Biochemist: The target is a MoaD/ThiS family protein from Chloroflexota, and the starting binder is a nanobody.
Target sequence: MAIIVILPNALRPHAAYNERVFLEAATAEEAVTKLLARYPALETRLPSNLDSPPHGVALYRNGKDLRTLQGLATPLQNDDRLSIIVPEGDL
Starting binder sequence: QVQLVESGGGLVQAGGSLRLSCTASGRTSSIFLMAWFRQAPGKEREFLATVSLTLGITYYMDSVKGRFTISRDKGKNTVYLQMDSLKPEDTAVYYCTAYEFGYYITQYWGQGTQVTVSS

Co-folded model of the target and the binder:
Amino acid sequence: MAIIVILPNALRPHAAYNERVFLEAATAEEAVTKLLARYPALETRLPSNLDSPPHGVALYRNGKDLRTLQGLATPLQNDDRLSIIVPEGDL
Amino acid sequence: QVQLVESGGGLVQAGGSLRLSCTASGRTSSIFLMAWFRQAPGKEREFLATVSLTLGITYYMDSVKGRFTISRDKGKNTVYLQMDSLKPEDTAVYYCTAYEFGYYITQYWGQGTQVTVSS
């Protein structure tokens, strides 16, 4: 499935300044895995267990929080938009 | 809480091999991805390789592709980094990381293991 990952402003410098990343993925998990493999600099800029307080990023499919769907197992279809959301006060 | 413990580091001569391991413990049921990074003195942390624990998909940086192999132990939260044809430039602290999907996607870092490659 050809999908579009939408990056927040704060993460774009670590993804070659791209707002949108086009990926082939059948699930949200595959999309995240491929995104991090393509742009490893994101992995050094994500919130981690070393932060105080520790936190991370949220994922939305077509405006709907993955936690209300099937989480990382959420299926993707062609032209789906997977948005990465940085919680307020982070980065 | 997830804890990561790396092992297998040490001193090796150039051209030699080492196998690193990393075991995740604690609340590990939501871990979906594990990776290896390294940090040489005076340099930034460098991504090396990653493996999806659910999909089995691997990715490598070009600098280590063909020399390093990431693998996982089926049914366990343990990953390995087999390092062959080691060079003095591979001298670094090697870190294991893991990604958990909970309320957020959260990255965990291990304490690191030293690898020293003598010329």
């Amino acid at each position: 499935m050809a999908i579009i990952v939408i990056l927040p402003n704060a993460l774009r410098p670590h993804a070659a300044y791209n707002e949108r990343v086009f990926l082939e993925a059948a699930t949200a998990e595959e999309a995240v895995t491929k995104l991090l493999a393509r742009y490893p600099a994101l992995e050094t800029r994500l919130p981690s267990n070393l932060d105080s307080p520790p936190h991370g990023v949220a994922l939305y499919r077509n405006g709907k929080d993955l936690r209300t769907l099937q989480g990382l197992a959420t299926p993707l279809q062609n032209d789906d938009r997977l948005s990465i959301i940085v919680p307020e006060g982070d980065l | 809480q997830v804890q990561l413990v790396e092992s297998g580091g040490g001193l090796v001569q150039a051209g030699g091999s080492l196998r690193l391991s990393c075991t995740a413990s604690g609340r590990t049921s939501s871990i979906f991805l594990m990776a290896w990074f390294r940090q040489a003195p005076g340099k930034e942390r460098e991504f090396l390789a990653t493996v999806s624990l659910t999909l089995g998909i691997t990715y490598y940086m070009d600098s280590v592709k063909g020399r390093f192999t990431i693998s996982r132990d089926k049914g366990k939260n343990t990953v390995y980094l087999q390092m062959d044809s080691l060079k003095p430039e591979d001298t670094a602290v090697y870190y294991c990381t893991a990604y958990e999907f909970g309320y957020y996607i959260t990255q965990y870092w291990g304490q690191g293991t030293q690898v020293t490659v003598s010329s």
Every structure and effect we discuss is computed by a structural model, likely but not verified by any measurement. The first candidate carries two swaps, Y59R in CDR2 and Y104G in CDR3. Y59 packs against the target's A37, while Y104 covers H55, G56, V57, A58 and P87. I would like to ask, if you don't mind, whether this pair is bad news for the binding of the binder.

Structural biologist: No, it's predicted to be good news, a plain gain, so both swaps enter the current lead. R59 keeps A37, adds a salt bridge with the target's E43 and hydrogen-bonds to the backbone of L36. G104 keeps only light contact with V57 and A58. The new charge pairing probably helps, but the two swaps aren't separated.

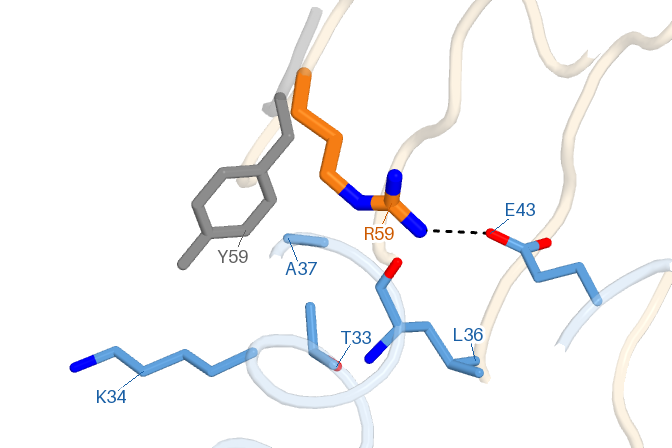
Y59R in close-up, with the old side chain gray, the new one orange and target residues including L36, A37 and E43 blue. Dashes in these pictures mark polar contacts in a single prediction; some don't hold up in repeat predictions, and the text doesn't count them.

Biochemist: Next come T54S, R59Y and Y99L together. T54 hydrogen-bonds to the target's E29, R59 has the contacts you just described, and Y99 in CDR3 packs against L36, E43 and L46, with a hydrogen bond to E43. Would this trio help or hurt the interaction with the target?

Structural biologist: Help, by the model's estimate. It's another plain gain, and all three are carried forward. S54 keeps the hydrogen bond to E29, Y59 lies against T33, K34 and A37, and L99 keeps L36 and L46 but gives up E43. A greasy leucine suits those two leucines, though the contacts don't show which swap matters, and the salt bridge from R59 is gone.

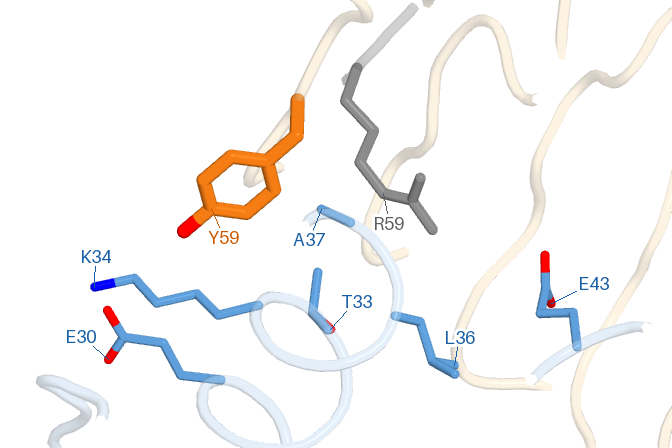
R59Y in close-up, beside target residues T33, K34, A37 and E43.

Biochemist: Now two phenylalanines change, F32L in CDR1 and F101L in CDR3. F32 packs against the target's E29, V32 and L72, and F101 against R67, G71 and L72. In a hypothetical where the current lead acquires both, which direction would binding move?

Structural biologist: Downward, most likely, and by a large margin in the prediction. The lead stays as it was. The model can't place this candidate with confidence, so there are no new contacts to interpret. Losing two aromatic rings from the same area is a plausible cause, but the pair can't be split.

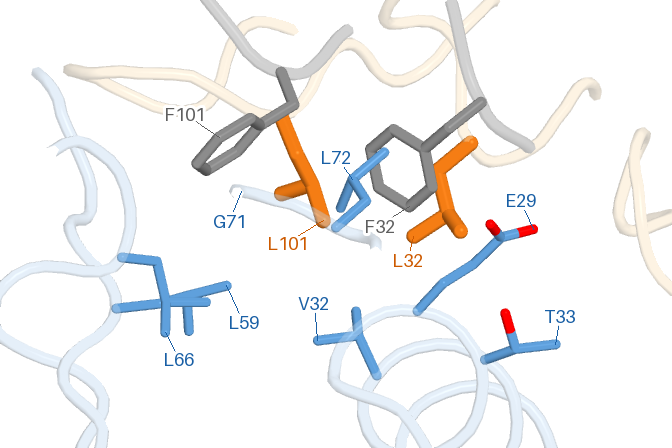
F101L and F32L in close-up, near target residues E29, V32, R67's neighbour L66, G71 and L72.

Biochemist: Take F101 alone, then, with its contacts to R67, G71 and L72, and make it F101Y. I would like to ask whether that is bad news for the binding of the binder.

Structural biologist: No, neither good nor bad: predicted binding is about the same, and the swap isn't kept. Y101 still packs against G71 and L72, though no longer clearly against R67. Tyrosine preserves the aromatic ring, which probably explains the small effect.

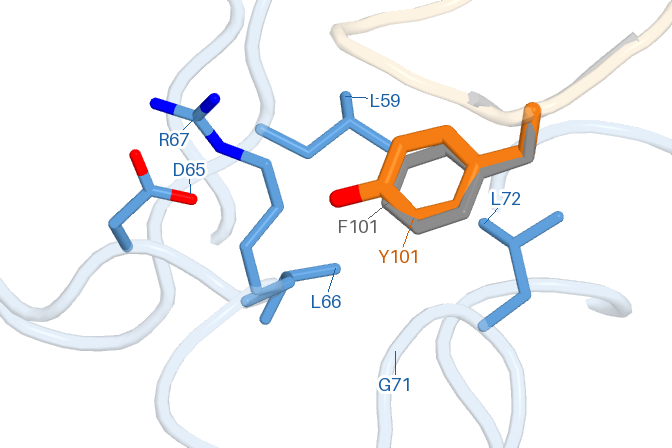
F101Y in close-up, with target residues R67, G71 and L72.

Biochemist: At the same position, with the same starting contacts, consider F101I. Would it help or hurt the interaction with the target?

Structural biologist: Hurt, according to the model, and plainly so; the lead keeps F101. I101 holds on to L72 only. Elsewhere Y103 gains R67 and W109 gains a backbone hydrogen bond to N49, yet neither makes up for the change. An isoleucine has no flat ring to spread over this patch, which is the likely reason.

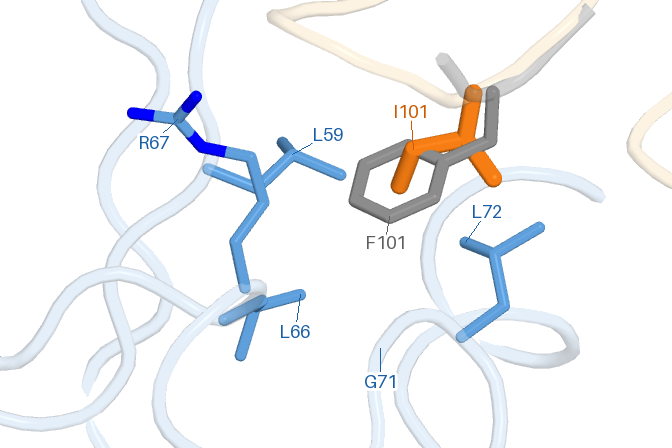
F101I in close-up, with target residues R67, G71 and L72.

Biochemist: Two acids next: S52E in CDR2 and Y103E in CDR3. S52 hydrogen-bonds to the target's E29, and Y103 makes light contact with G56 and R67. In a hypothetical where the current lead acquires both, which direction would binding move?

Structural biologist: Downward, most likely; the prediction is plainly worse, and neither swap is kept. The binder also settles in a different pose. There E52 lies near the target's D65, and the backbone of residue 103 hydrogen-bonds to R81. Two negative charges close together should repel, which may contribute, but the pair isn't separated.

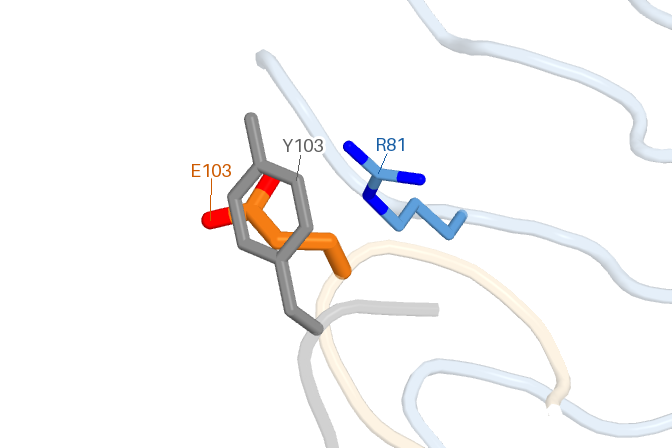
Y103E in close-up, with the old binder laid onto the new pose and target residue R81 shown.

Biochemist: T106V is a single swap in CDR3. T106 only grazes the target's P47, S48 and G56. Is it bad news for the binding of the binder?

Structural biologist: No, it's good news in the prediction, a plain improvement, and V106 joins the current lead. V106 now packs against S48. Nearby, I57 reaches T33 and Y59 reaches P40, while S52 loses its hydrogen bond to E29 and Q107 its packing on E43. Valine swaps a polar hydroxyl for a greasy methyl group, which may suit this lightly touched spot better.

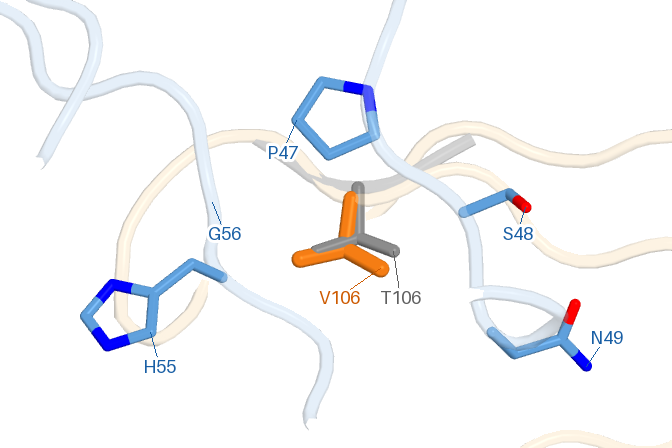
T106V in close-up, with target residues P47, S48, N49 and G56.

Biochemist: Beside it sits Q107. Its side chain hydrogen-bonds to the backbone of the target's E43 and packs against S48, while its own backbone pairs with P47 and N49. Would Q107R help or hurt the interaction with the target?

Structural biologist: Help, and the predicted gain is large. R107 becomes part of the current lead. It keeps the bond to the backbone of E43 and both backbone pairings, and adds a salt bridge with the E43 side chain. A positive charge facing an acid is the likely reason.

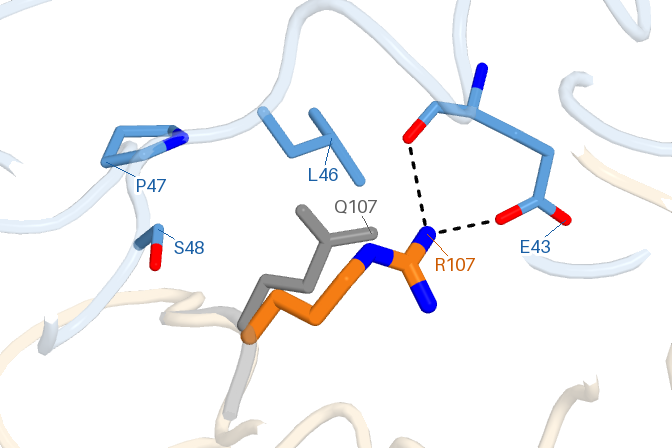
Q107R in close-up, with target residues E43, L46, P47 and S48.

Biochemist: L33V in CDR1 now comes with I105L in CDR3. L33 lightly touches T33 and L36 of the target. I105 packs against V32 and L59 and shares a backbone hydrogen bond with V57. In a hypothetical where the current lead acquires both, which direction would binding move?

Structural biologist: Downward, most likely; the model ranks it plainly worse, so the lead is unchanged. V33 still grazes T33. L105 keeps the backbone bond but trades V32 and L59 for L46 and V57. The differently branched leucine may fit less well, though L33V could share the blame.

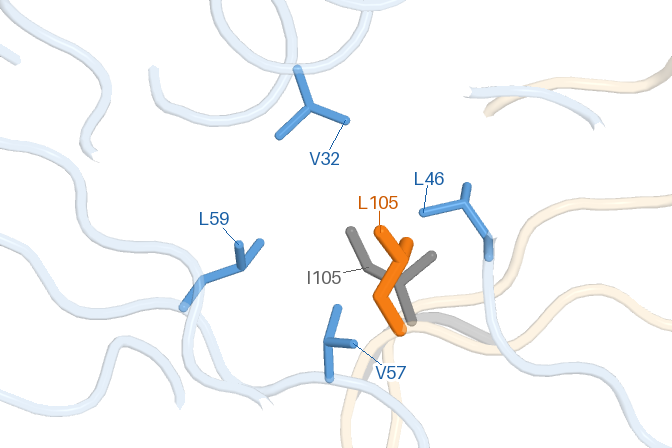
I105L in close-up, with target residues V32, L46, V57 and L59.

Biochemist: F101Y returns, now joined by R107N. F101 packs against G71 and L72, and R107 has its salt bridge with E43 plus the backbone pairings. I would like to ask whether the two together are bad news for the binding of the binder.

Structural biologist: Yes, it's bad news in the prediction, plainly worse, and neither is kept. Y101 reaches L59, R67, G71 and L72. N107 still hydrogen-bonds to the backbone of E43, but it has no charge for a salt bridge. That loss is the likelier culprit, since F101Y alone was about neutral on an earlier lead.

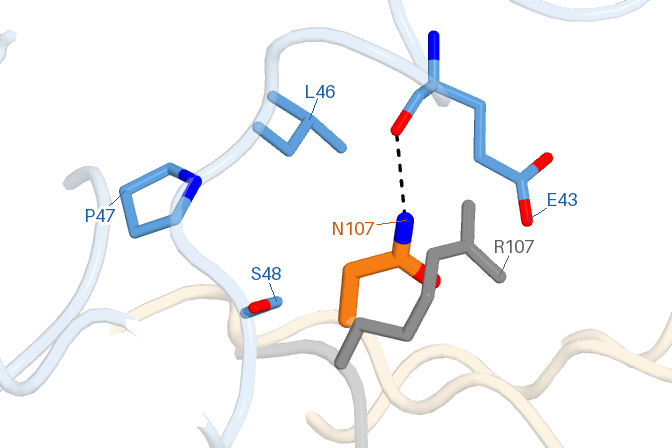
R107N in close-up, with target residues E43, L46, P47 and S48.

Biochemist: Three swaps together: L55R in CDR2, with I105T and Y108V in CDR3. L55 packs against E30 and T33, I105 against V32 and L59, and Y108 against N49. Would they help or hurt the interaction with the target?

Structural biologist: Hurt, and badly, in the model's view. The lead stands. R55 forms a salt bridge with E30, and V108 still packs against N49, but T105 keeps only its backbone bond with V57. Losing the greasy contact with V32 and L59 is a reasonable suspect, not an isolated one.

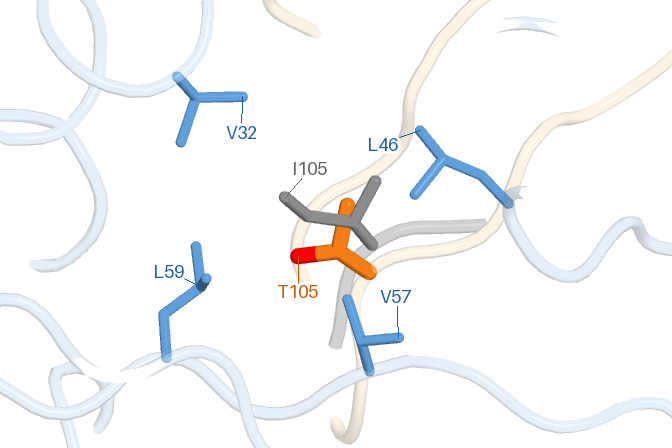
I105T in close-up, with target residues V32, L46, V57 and L59.

Biochemist: Now T50N in CDR2 with F101Y. T50 merely brushes the target's E43, and F101 packs against G71 and L72. In a hypothetical where the current lead acquires both, which direction would binding move?

Structural biologist: Upward, most likely: a plain predicted gain, and both swaps are carried forward. N50 hydrogen-bonds to E43, and Y101 spreads over L59, R67, G71 and L72. Some packing by L55, Y103 and V106 is lost. The new polar contact at E43 may help, but the pair isn't separated.

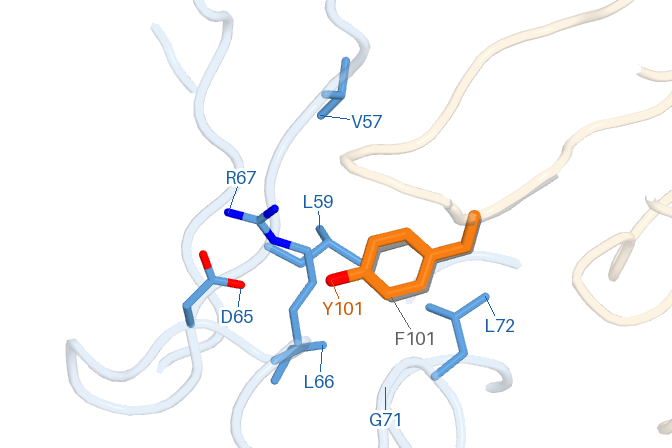
F101Y in close-up, with target residues L59, R67, G71 and L72.

Biochemist: R107 has its salt bridge with E43, the bond to that residue's backbone, the pairings with P47 and N49, and packing on S48. Is R107Q bad news for the binding of the binder?

Structural biologist: Yes, it's bad news, with a large predicted loss, so R107 stays. Q107 bonds to the backbones of E43 and L46 and packs against L46 and S48, but the salt bridge and the pairing with N49 disappear. N50 also loses its bond to E43. Removing the positive charge is the likely cause.

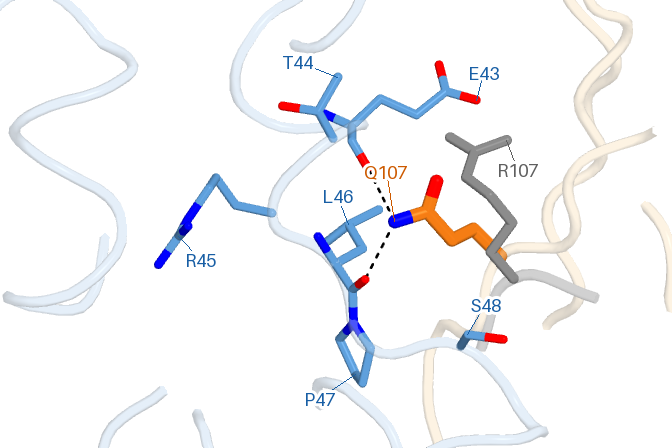
R107Q in close-up, with target residues E43, L46, P47 and S48.

Biochemist: Another trio: Y59F, Y101M and I105Q. Y59 packs against A37 and P40, Y101 against L59, R67, G71 and L72, and I105 against V32 and L59, with its backbone bond to V57. Would these help or hurt the interaction with the target?

Structural biologist: Hurt, by a large predicted margin, and none is kept. F59 holds A37 and P40. M101 keeps just L59 and L72, and Q105 only skims H55 and G56, losing its backbone bond too. A polar side chain in place of isoleucine probably suits this greasy spot poorly, but the share of each swap is unknown.

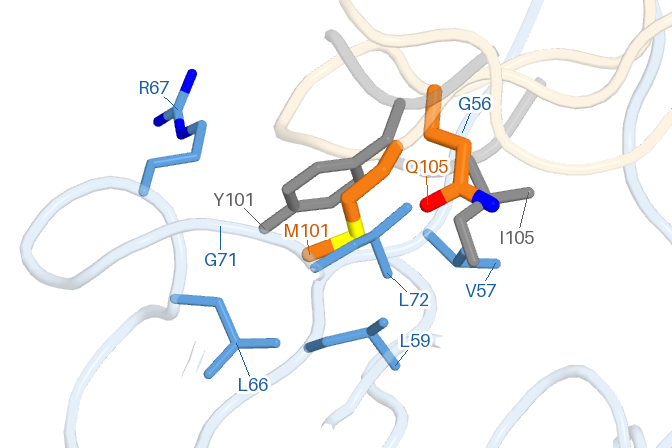
Y101M and I105Q in close-up, with target residues V57, L59, R67, G71 and L72.

Biochemist: S52T comes with G104L. S52 lightly touches T33, and G104 makes slight contact with H55, G56, V57 and A58. In a hypothetical where the current lead acquires both, which direction would binding move?

Structural biologist: Downward, most likely, and far down in the prediction; the lead is unchanged. The model finds no placement it trusts, so the contacts can't explain the result. Added bulk at the glycine is one possible cause.

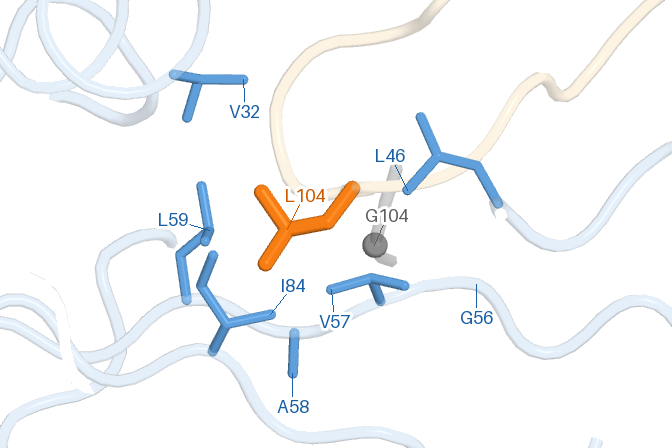
G104L in close-up, with the variant laid onto the earlier design's pose near target residues G56, V57 and A58.

Biochemist: G104 changes again, to glutamate, alongside Y101F. The old contacts are the ones already given for Y101 and G104. Are Y101F and G104E together bad news for the binding of the binder?

Structural biologist: Yes, it's bad news, plainly worse by prediction, and both are dropped. F101 packs against L66, G71 and L72. E104 gains a hydrogen bond to the backbone of G56 and packs against G56, V57 and A58. Those added contacts don't explain the loss, and the pair isn't separated.

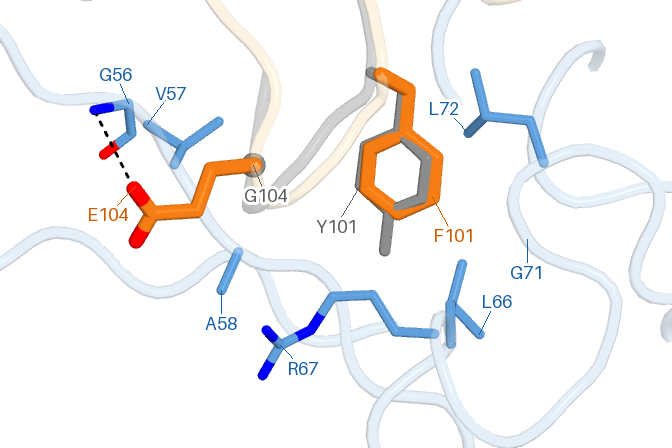
Y101F and G104E in close-up, with target residues G56, V57, A58, G71 and L72.

Biochemist: S54 in CDR2 hydrogen-bonds to the target's E29. Would S54R help or hurt the interaction with the target?

Structural biologist: Neither, really; the prediction is about the same, and S54 stays. R54 packs against E29 and forms a salt bridge with it. The new charge pairing perhaps does little more than replace the hydrogen bond it displaces.

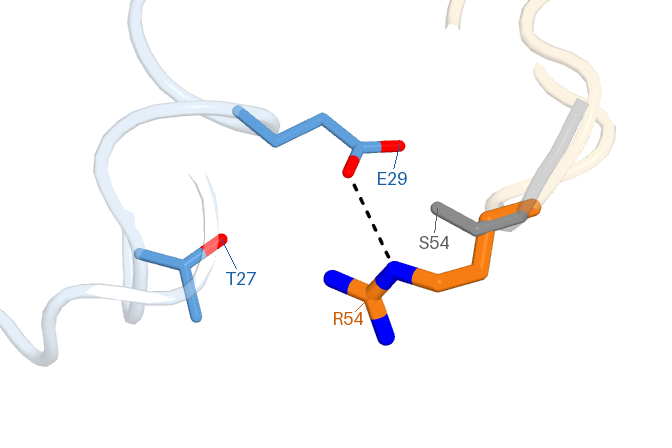
S54R in close-up, with target residues T27 and E29.

Biochemist: Y103 grazes H55 and R67. In a hypothetical where the current lead acquires Y103R, which direction would binding move?

Structural biologist: Probably nowhere; predicted binding stays flat, and the swap isn't adopted. The backbone of R103 hydrogen-bonds to R67, while Y101 loses L59. The old side chain made little contact, so changing it may matter little.

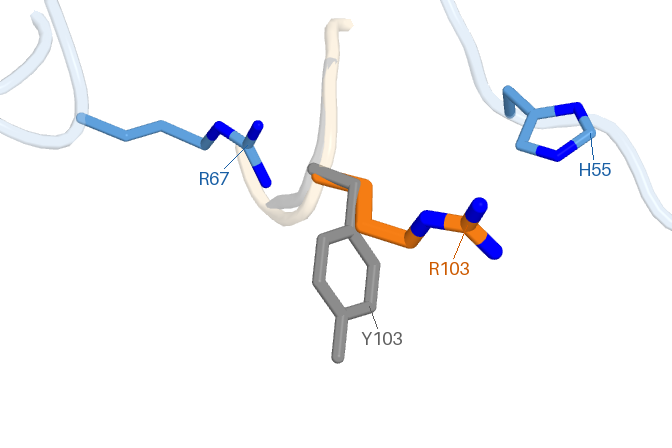
Y103R in close-up, with target residues H55 and R67.

Biochemist: N50 hydrogen-bonds to the target's E43. I would like to ask whether N50E is bad news for the binding of the binder.

Structural biologist: Yes, it's bad news, with a large predicted loss, and N50 stays. The model has no trustworthy placement for E50. A negative charge introduced near E43 would be expected to repel it, which is the likely reason.

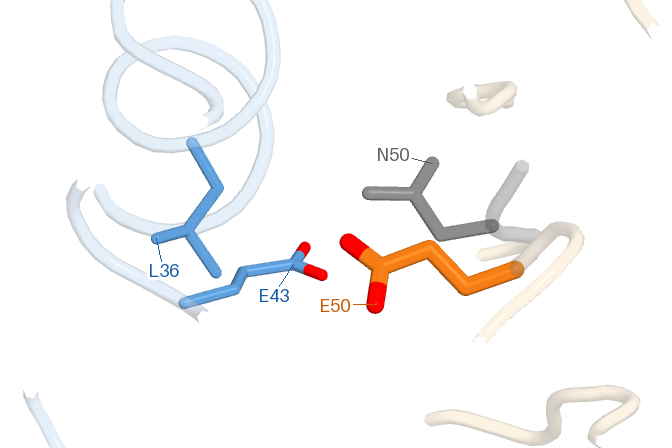
N50E in close-up, with target residues L36 and E43.

Biochemist: Which design ends up best overall?

Structural biologist: The one that gained T50N and F101Y, predicted to be far better than the start. It also carries T54S, Y99L, Y104G, T106V and Q107R, with Y59 back to its original residue.
Final binder sequence: QVQLVESGGGLVQAGGSLRLSCTASGRTSSIFLMAWFRQAPGKEREFLANVSLSLGITYYMDSVKGRFTISRDKGKNTVYLQMDSLKPEDTAVYYCTALEYGYGIVRYWGQGTQVTVSS

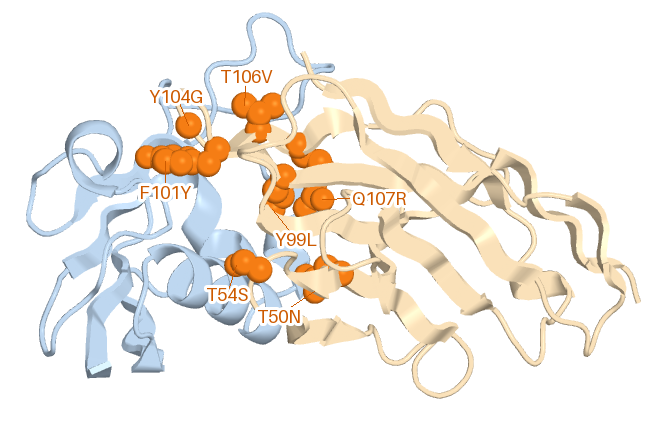
The whole final complex, with the target pale blue, the binder pale orange and the side chains that differ from the start as orange spheres.

Biochemist: So what does this target want from a binder?

Structural biologist: The predictions favor a positive charge at position 107 to meet the target's E43; glutamine there is far worse, and asparagine lost as part of a pair. Position 50 favors a neutral polar residue such as N50, not an acid. Position 101 favors an aromatic ring over L59, R67, G71 and L72: phenylalanine and tyrosine look similar, isoleucine is worse, and leucine and methionine appear only in losing groups.

Position 105 seems to want isoleucine against V32 and L59. Leucine, threonine and glutamine all lost there, though always with other swaps. V106 is favored over threonine beside S48. At position 54, serine and arginine serve about equally well against E29. Glycine at 104 sits in every later lead, and leucine and glutamate there lost, again only in pairs.

What to avoid, then, is acid facing E43, and probably acid near D65 too. Nor should an added contact be taken as a gain in itself: R54 and E104 both made new ones without improving the prediction.